# Nanobody variants against the penicillinase repressor

Target, a bacterial penicillinase repressor: MAFNLRFRFSPTKDGLVKVLGPLETEIMQILWQEGSSTVKKVHRKLAQQRDIAYTTVMTTMSRLADKGVLNRERDGLAYVYTPVISEDEFVNLVVRQVLDGLLDDYSDTAISYMVDYLAKNNPAELRRLQREISQRLNGTK

Starting nanobody, numbered sequentially: QLQLVESGGGLVQAGGSMRLSCAASRNISYWVAGWHRQAPGKQRELVAKILGDLLYYADSVKGRFTISRDNTKNTVYLQMNSLKVEDTAVYYCAATDLSTLALYWGQGTQVTVSS

The predicted pose of the binder on its target:
């Protein structure tokens, strides 16, 4: 059985490109750094490094807003785009979402593989996981 | 891959209340989830969205509408109070998978507010 799993979740730029795509990642990183911005300002920053159409940047930012990762508000003559969540929160939610889907659809396989992997490659971490599980079960009674 | 099924629409008098539900076919706890609406002759507009603990509402519905999510039932709700005739529209549930940025839509449910 072949799973279409997204194993490589890194908070680095390379990991974000796999989730967002190259242009979306550049745009989101500008917005996370600046807090908010306009299409014009984002395009100007990208155009310093390469040839890119204004309409391409505009369309991409509009689509990110439609998907709910940006808020868009009119401020005078232009829309101001603001990330809904921080970069760290975005990465955390993506990781949790992927793990949640994996455990919902393939829980026996995913859990068994993780236990086998840790037992083989990092037994100390497996014992740490056992303690964490026991601690949480005792906390809930 | 993901199915979204709206329910709860119908006819209601102005000033009344109505609750829309959107059942998802799988866990969407960490997805963007929201409601949009489209009135006749108008473009589809965002009404409310939820991402994690963060909520957003369009100015036209603030104080009257409440979005919520029950992650144990994979269901997103829109509680609509103090309804106005201008709230008449088809209401669509939407969800975005953050790991792929795929956006999914429900089929829509009609809300009609009569005077």
């Amino acid at each position: 059985m072949a799973f279409n799993l997204r194993f490589r979740f890194s908070p680095t730029k390379d990991g974000l490109v796999k989730v967002l795509g190259p242009l979306e990642t550049e745009i989101m990183q500008i917005l996370w750094q600046e807090g908010s911005s306009t299409v014009k300002k984002v395009h100007r920053k990208l155009a310093q490094q390469r040839d890119i159409a204004y309409t391409t940047v505009m369309t991409t930012m509009s689509r990110l807003a439609d998907k709910g990762v940006l808020n868009r508000e009119r401020d005078g003559l232009a829309y101001v785009y603001t990330p809904v969540i921080s970069e760290d929160e975005f990465v955390n939610l993506v990781v949790r979402q992927v793990l949640d889907g994996l455990l919902d659809d393939y829980s026996d396989t995913a859990i068994s593989y993780m236990v086998d992997y840790l037992a083989k490659n990092n037994p100390a971490e497996l014992r740490r996981l056992q303690r964490e599980i026991s601690q949480r079960l005792n906390g809930t009674k | 891959q993901l199915q979204l099924v709206e329910s709860g629409g119908g006819l209601v008098q102005a000033g009344g209340s109505m609750r829309l539900s959107c059942a998802a076919s799988r866990n969407i706890s960490y997805w963007v989830a929201g409601w949009h609406r489209q009135a006749p002759g108008k473009q589809r507009e965002l009404v409310a969205k939820i991402l994690g603990d963060l909520l957003y509402y369009a100015d036209s519905v603030k104080g009257r509408f409440t979005i919520s999510r029950d992650n144990t039932k994979n269901t997103v709700y829109l509680q609509m109070n103090s309804l106005k005739v201008e709230d008449t529209a088809v209401y669509y549930c939407a969800a975005t998978d953050l790991s792929t940025l795929a956006l999914y839509w429900g089929q829509g449910t009609q809300v009609t507010v009569s005077s």

All structures here, and all verdicts on whether an edit helps, harms or maintains binding, are computed rather than measured.

## S99V

What does valine do at CDR3 position 99?

Prediction: The variant scores above the start and becomes the working design. Ser99 only grazed target Val19, Val94, Gln97 and Val98, whereas valine rests against Gln97. These largely nonpolar surroundings probably suit it better.

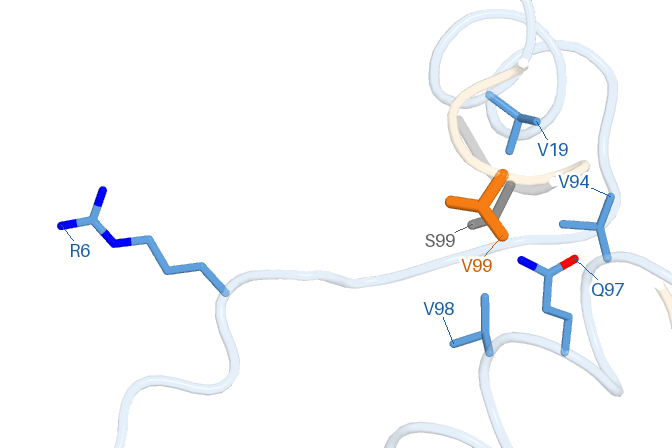
S99V near target Val19, Val94, Gln97 and Val98, with the old side chain gray, the new orange and target residues blue. These views use one predicted model apiece and draw its polar contacts as dashes; some don't hold up in repeat predictions, and the text doesn't count them.

## S29R

How does arginine fare at CDR1 position 29?

Prediction: It is superior by the score and is kept. Ser29 had no stable partner, but the long, positively charged arginine forms a salt bridge with target Asp100.

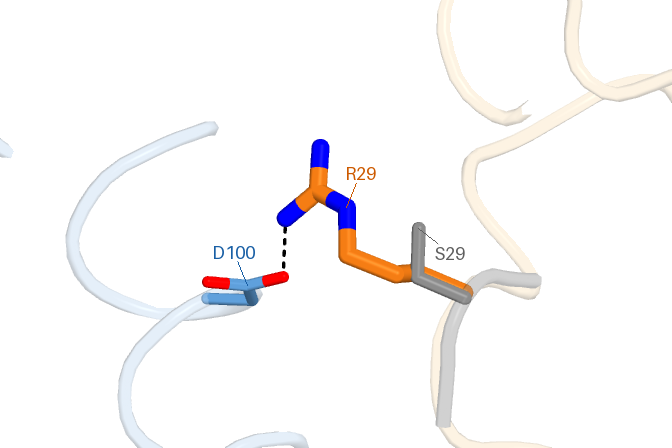
S29R beside target Asp100.

## T100N

What if the binder's Thr100 becomes asparagine?

Prediction: The score is about level, so threonine stays. Either residue only brushes target Val19, which may explain the indifference.

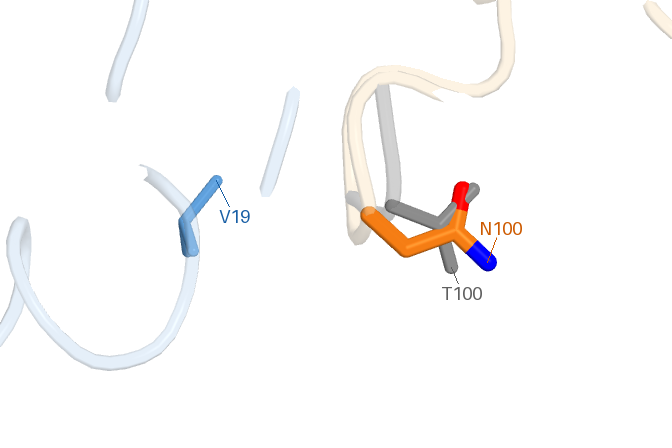
T100N beside target Val19.

## G52A and L54T

What comes of alanine at 52 and threonine at 54 in CDR2?

Prediction: The pair scores above the working design and is carried forward. Alanine's added methyl meets target Leu93, which glycine hardly reached, while Thr54 preserves the contact with target Val84. The new packing may outweigh contacts lost elsewhere, though neither edit is tested alone.

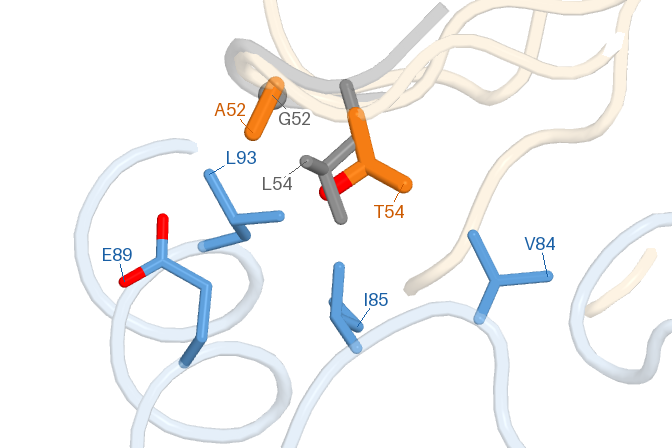
G52A and L54T near target Val84 and Leu93.

## Y30F, L51I and L101I

How does one conservative edit in each loop fare?

Prediction: This variant is inferior by the score and is dropped. Phe30 lacks tyrosine's hydroxyl and loses the hydrogen bond to target Asp100, while both isoleucines retain the leucines' partners. Binder Leu98 also leaves target Phe90. Either loss could matter, but other contacts form, so the cause is uncertain.

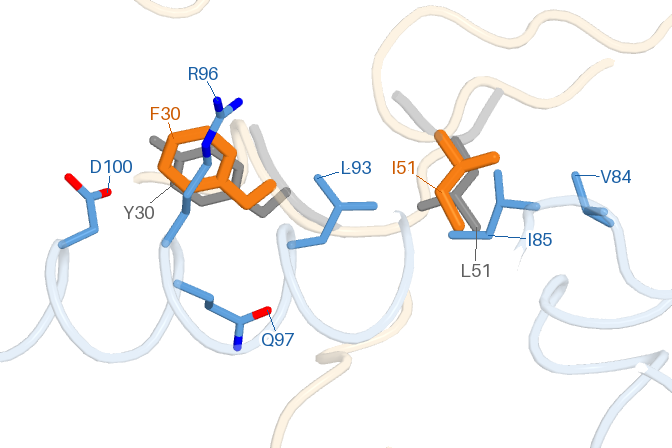
Y30F and L51I near target Ile85, Leu93 and Asp100.

## W31N, L51V and L103T

What happens when these three side chains shrink?

Prediction: The variant scores below the working design, which stands. Leu51 touched target Val84, Ile85 and Leu93, but valine reaches only Ile85. Binder Thr54 also loses its Val84 contact, while positions 31 and 103 remain marginal. Thinner packing may contribute, though no single edit can be blamed.

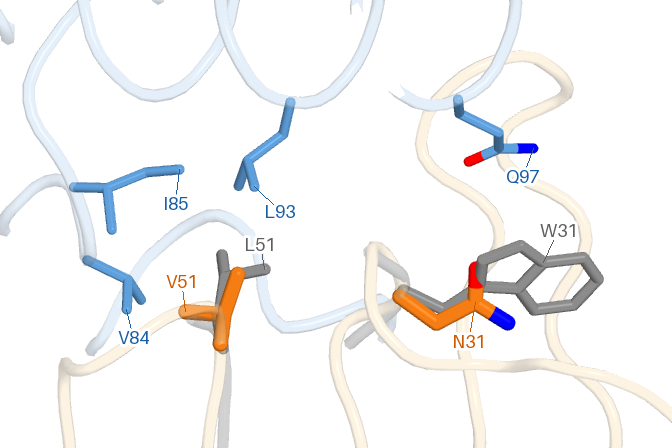
L51V and W31N near target Val84, Ile85, Leu93 and Gln97.

## W31S, Y56S and L101M

What about serines at 31 and 56, with methionine at 101?

Prediction: The combination is superior by the score, and all three edits are kept. Flexible Met101 retains leucine's contact with target Leu20 and adds packing against Lys67 and Val69. Ser56 hydrogen-bonds to target Asn71, where tyrosine only leaned, and removing Trp31 sacrifices little contact. The credit cannot be divided among them.

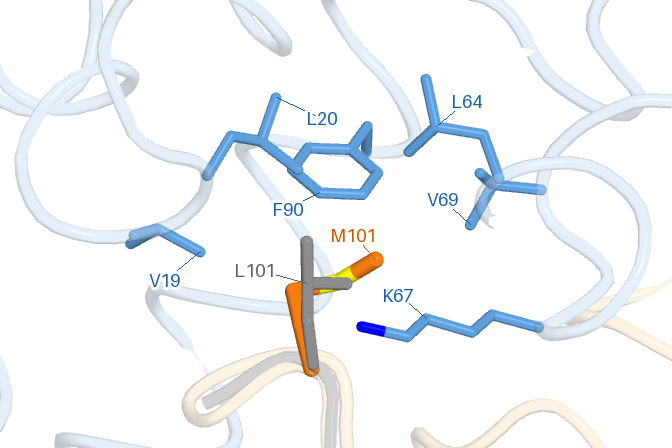
L101M among target Leu20, Lys67 and Val69.

## L51V, S56G and V99Q

How do valine at 51, glycine at 56 and glutamine at 99 compare?

Prediction: Together they score below the working design and are discarded. Val51 contacts only target Ile85, and Gly56 loses the hydrogen bond to target Asn71. Gln99 hydrogen-bonds to target Gln97 but gives up packing there and on Val94. The new bond apparently cannot offset the losses.

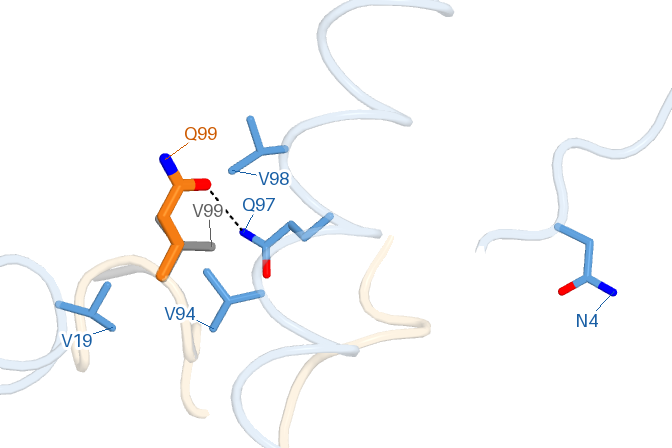
V99Q near target Val94, Gln97 and Val98.

## T96W

What does tryptophan do at CDR3 position 96?

Prediction: It scores far below the working design, so threonine remains. Thr96 lay against target Lys67 and hydrogen-bonded to its backbone. Tryptophan instead bonds to the backbone of target Gly68 and meets Ile85, Phe90 and Leu93. The binder shifts, and its Val32 and Lys49 lose contacts with that glycine, suggesting the ring is too bulky for the original fit.

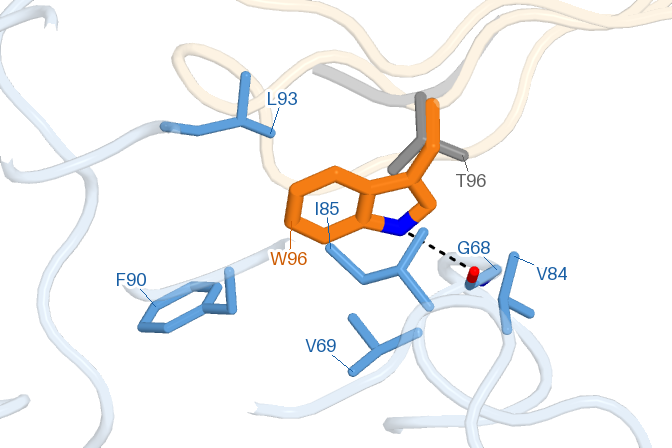
T96W near target Gly68, Ile85, Phe90 and Leu93, with the old binder overlaid on the new pose.

## T54I

What if the binder's Thr54 becomes isoleucine?

Prediction: The two are comparable by the score, and threonine stays. Both branched side chains rest on target Val84, so the hydroxyl seems dispensable. Binder Leu51 and Ala52 lose contact with target Leu93 at no evident cost.

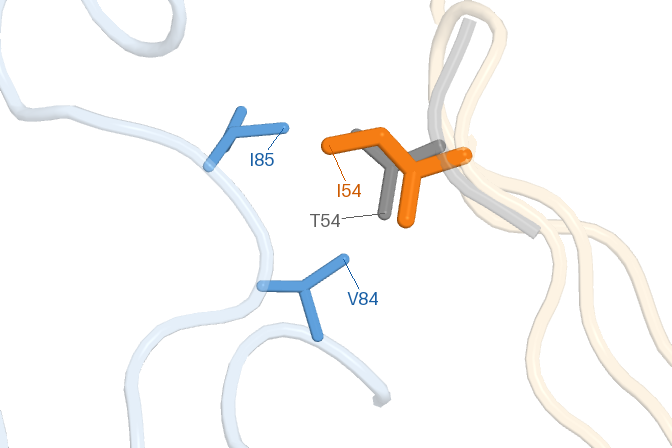
T54I beside target Val84 and Ile85.

## Y30G, V32N and K49H

What follows from glycine at 30, asparagine at 32 and histidine at 49?

Prediction: The variant is far inferior by the score and is set aside. Glycine surrenders Tyr30's packing along target Leu93, Arg96, Gln97 and Asp100. Histidine loses Lys49's hydrogen bonds to target Asn71 and the Gly68 and Leu70 backbone. Asn32 adds bonds to the backbone of target Lys67 and Gly68, apparently too little to compensate.

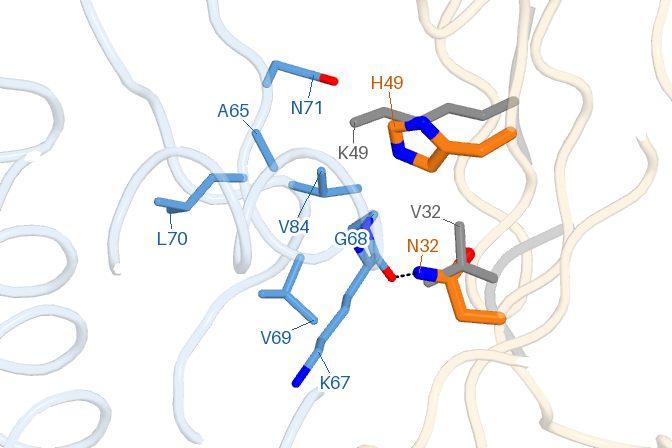
K49H and V32N near target Lys67, Gly68, Leu70 and Asn71.

## V32Q, D97N and L98W

How do glutamine at 32, asparagine at 97 and tryptophan at 98 fare?

Prediction: They score far below the working design and are not kept. Gln32 trades packing on target Gly68 for a backbone hydrogen bond, while binder Lys49 loses hold of that glycine. Asn97 loses aspartate's bond to target Gln97. Trp98 touches more of the target than leucine did, but the larger side chains may disturb their neighbors.

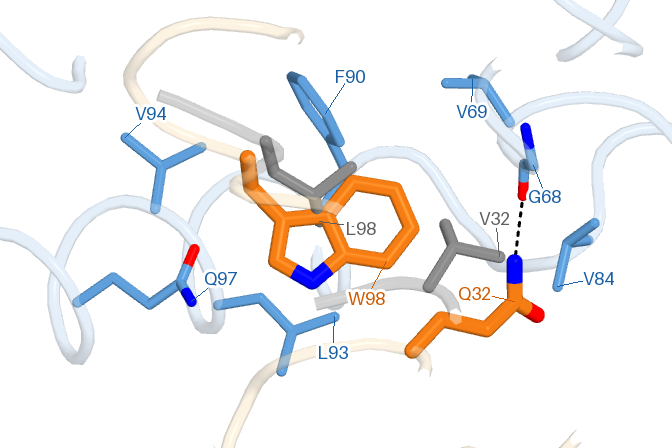
L98W and V32Q near target Gly68, Phe90 and Leu93.

## A52V, T96Q and M101I

What about valine at 52, glutamine at 96 and isoleucine at 101?

Prediction: By the score this variant is far inferior, and the working design stands. Ala52 had touched target Leu93, Thr96 target Lys67, and Met101 target Leu20, Lys67 and Val69. The variant cannot be placed reliably on the target, so its contacts offer no explanation.

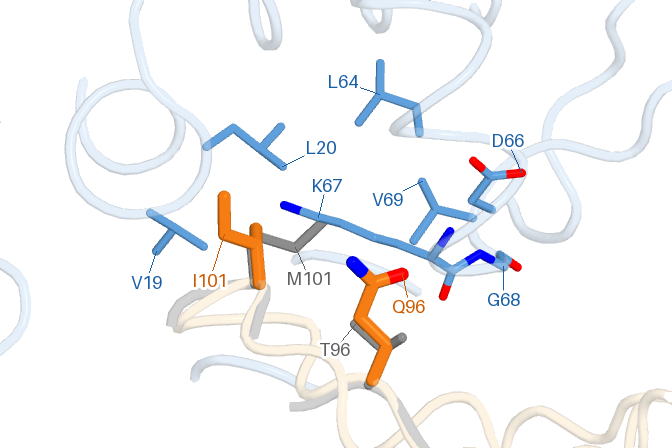
M101I and T96Q overlaid on the earlier design's pose, near target Leu20, Lys67 and Val69.

## D97N and M101L

What happens with asparagine at 97 and leucine back at 101?

Prediction: The pair scores below the working design and is dropped. Neutral Asn97 again loses the hydrogen bond to target Gln97, and leucine keeps its packing on target Leu20 but not on Lys67 or Val69. Either loss could be responsible.

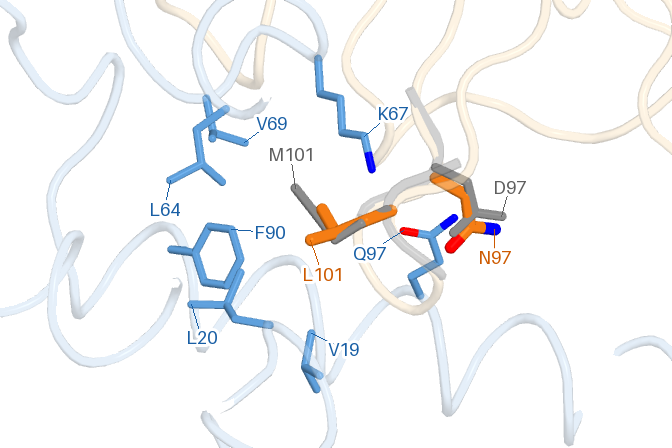
M101L and D97N near target Leu20, Lys67, Val69 and Gln97.

## L51T

What does threonine do at CDR2 position 51?

Prediction: It is far inferior by the score, so leucine stays. Threonine hydrogen-bonds to target Glu89 and still touches Leu93, but leaves Val84 and Ile85. Binder Ala52, Thr54 and Ser56 lose contacts too. A polar group probably suits this hydrophobic patch poorly.

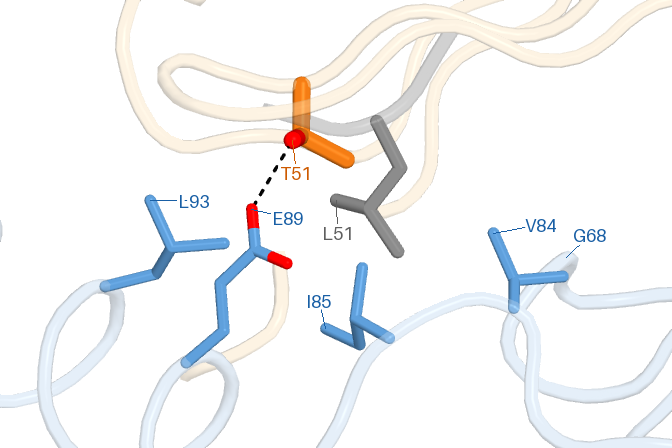
L51T near target Val84, Ile85, Glu89 and Leu93.

## L51V

How does valine at 51 fare on its own?

Prediction: It scores about level with the working design, which keeps leucine. Valine holds target Val84 and Ile85, though not Leu93, and binder Ser56 loses its bond to target Asn71. Since valine is close to threonine in shape, nonpolar character appears to matter more here than length. The earlier variants containing L51V probably suffered from their other edits or from the combination.

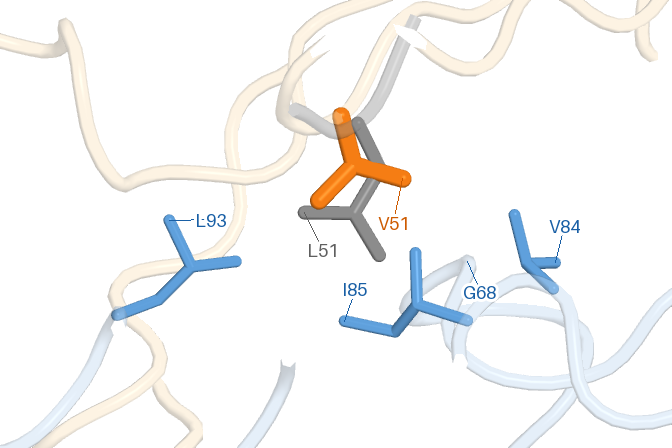
L51V near target Val84, Ile85 and Leu93.

## What does this target want from a binder?

The best design scores far above the start and carries S29R, W31S, G52A, L54T, Y56S, S99V and L101M: QLQLVESGGGLVQAGGSMRLSCAASRNIRYSVAGWHRQAPGKQRELVAKILADTLSYADSVKGRFTISRDNTKNTVYLQMNSLKVEDTAVYYCAATDLVTMALYWGQGTQVTVSS

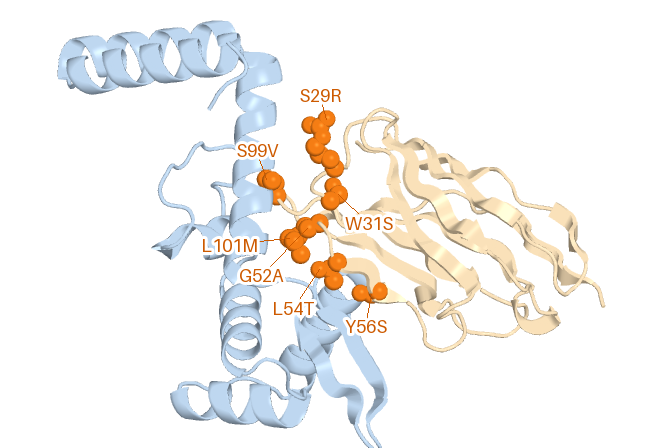
The final complex, with the target pale blue, the binder pale orange and side chains changed from the start as orange spheres.

The predictions favor nonpolar side chains over the target's hydrophobic surface. Binder Leu51 and Ala52 cover target Val84, Ile85 and Leu93. Binder Leu98 and Val99 follow the target helix from Phe90 to Val98, and Met101 reaches target Leu20 and Val69.

Around this core they favor specific polar partners: binder Arg29 and Tyr30 for target Asp100, Asp97 for target Gln97, and Lys49 and a compact Thr96 for the target backbone at Lys67, Gly68 and Leu70.

In the binder, they tolerate valine at 51, isoleucine at 54 and asparagine at 100. They disfavor polar threonine at 51, bulky tryptophan at 96, and combinations that strip away the hydrogen bonds of Tyr30, Lys49 or Asp97, even when new contacts appear.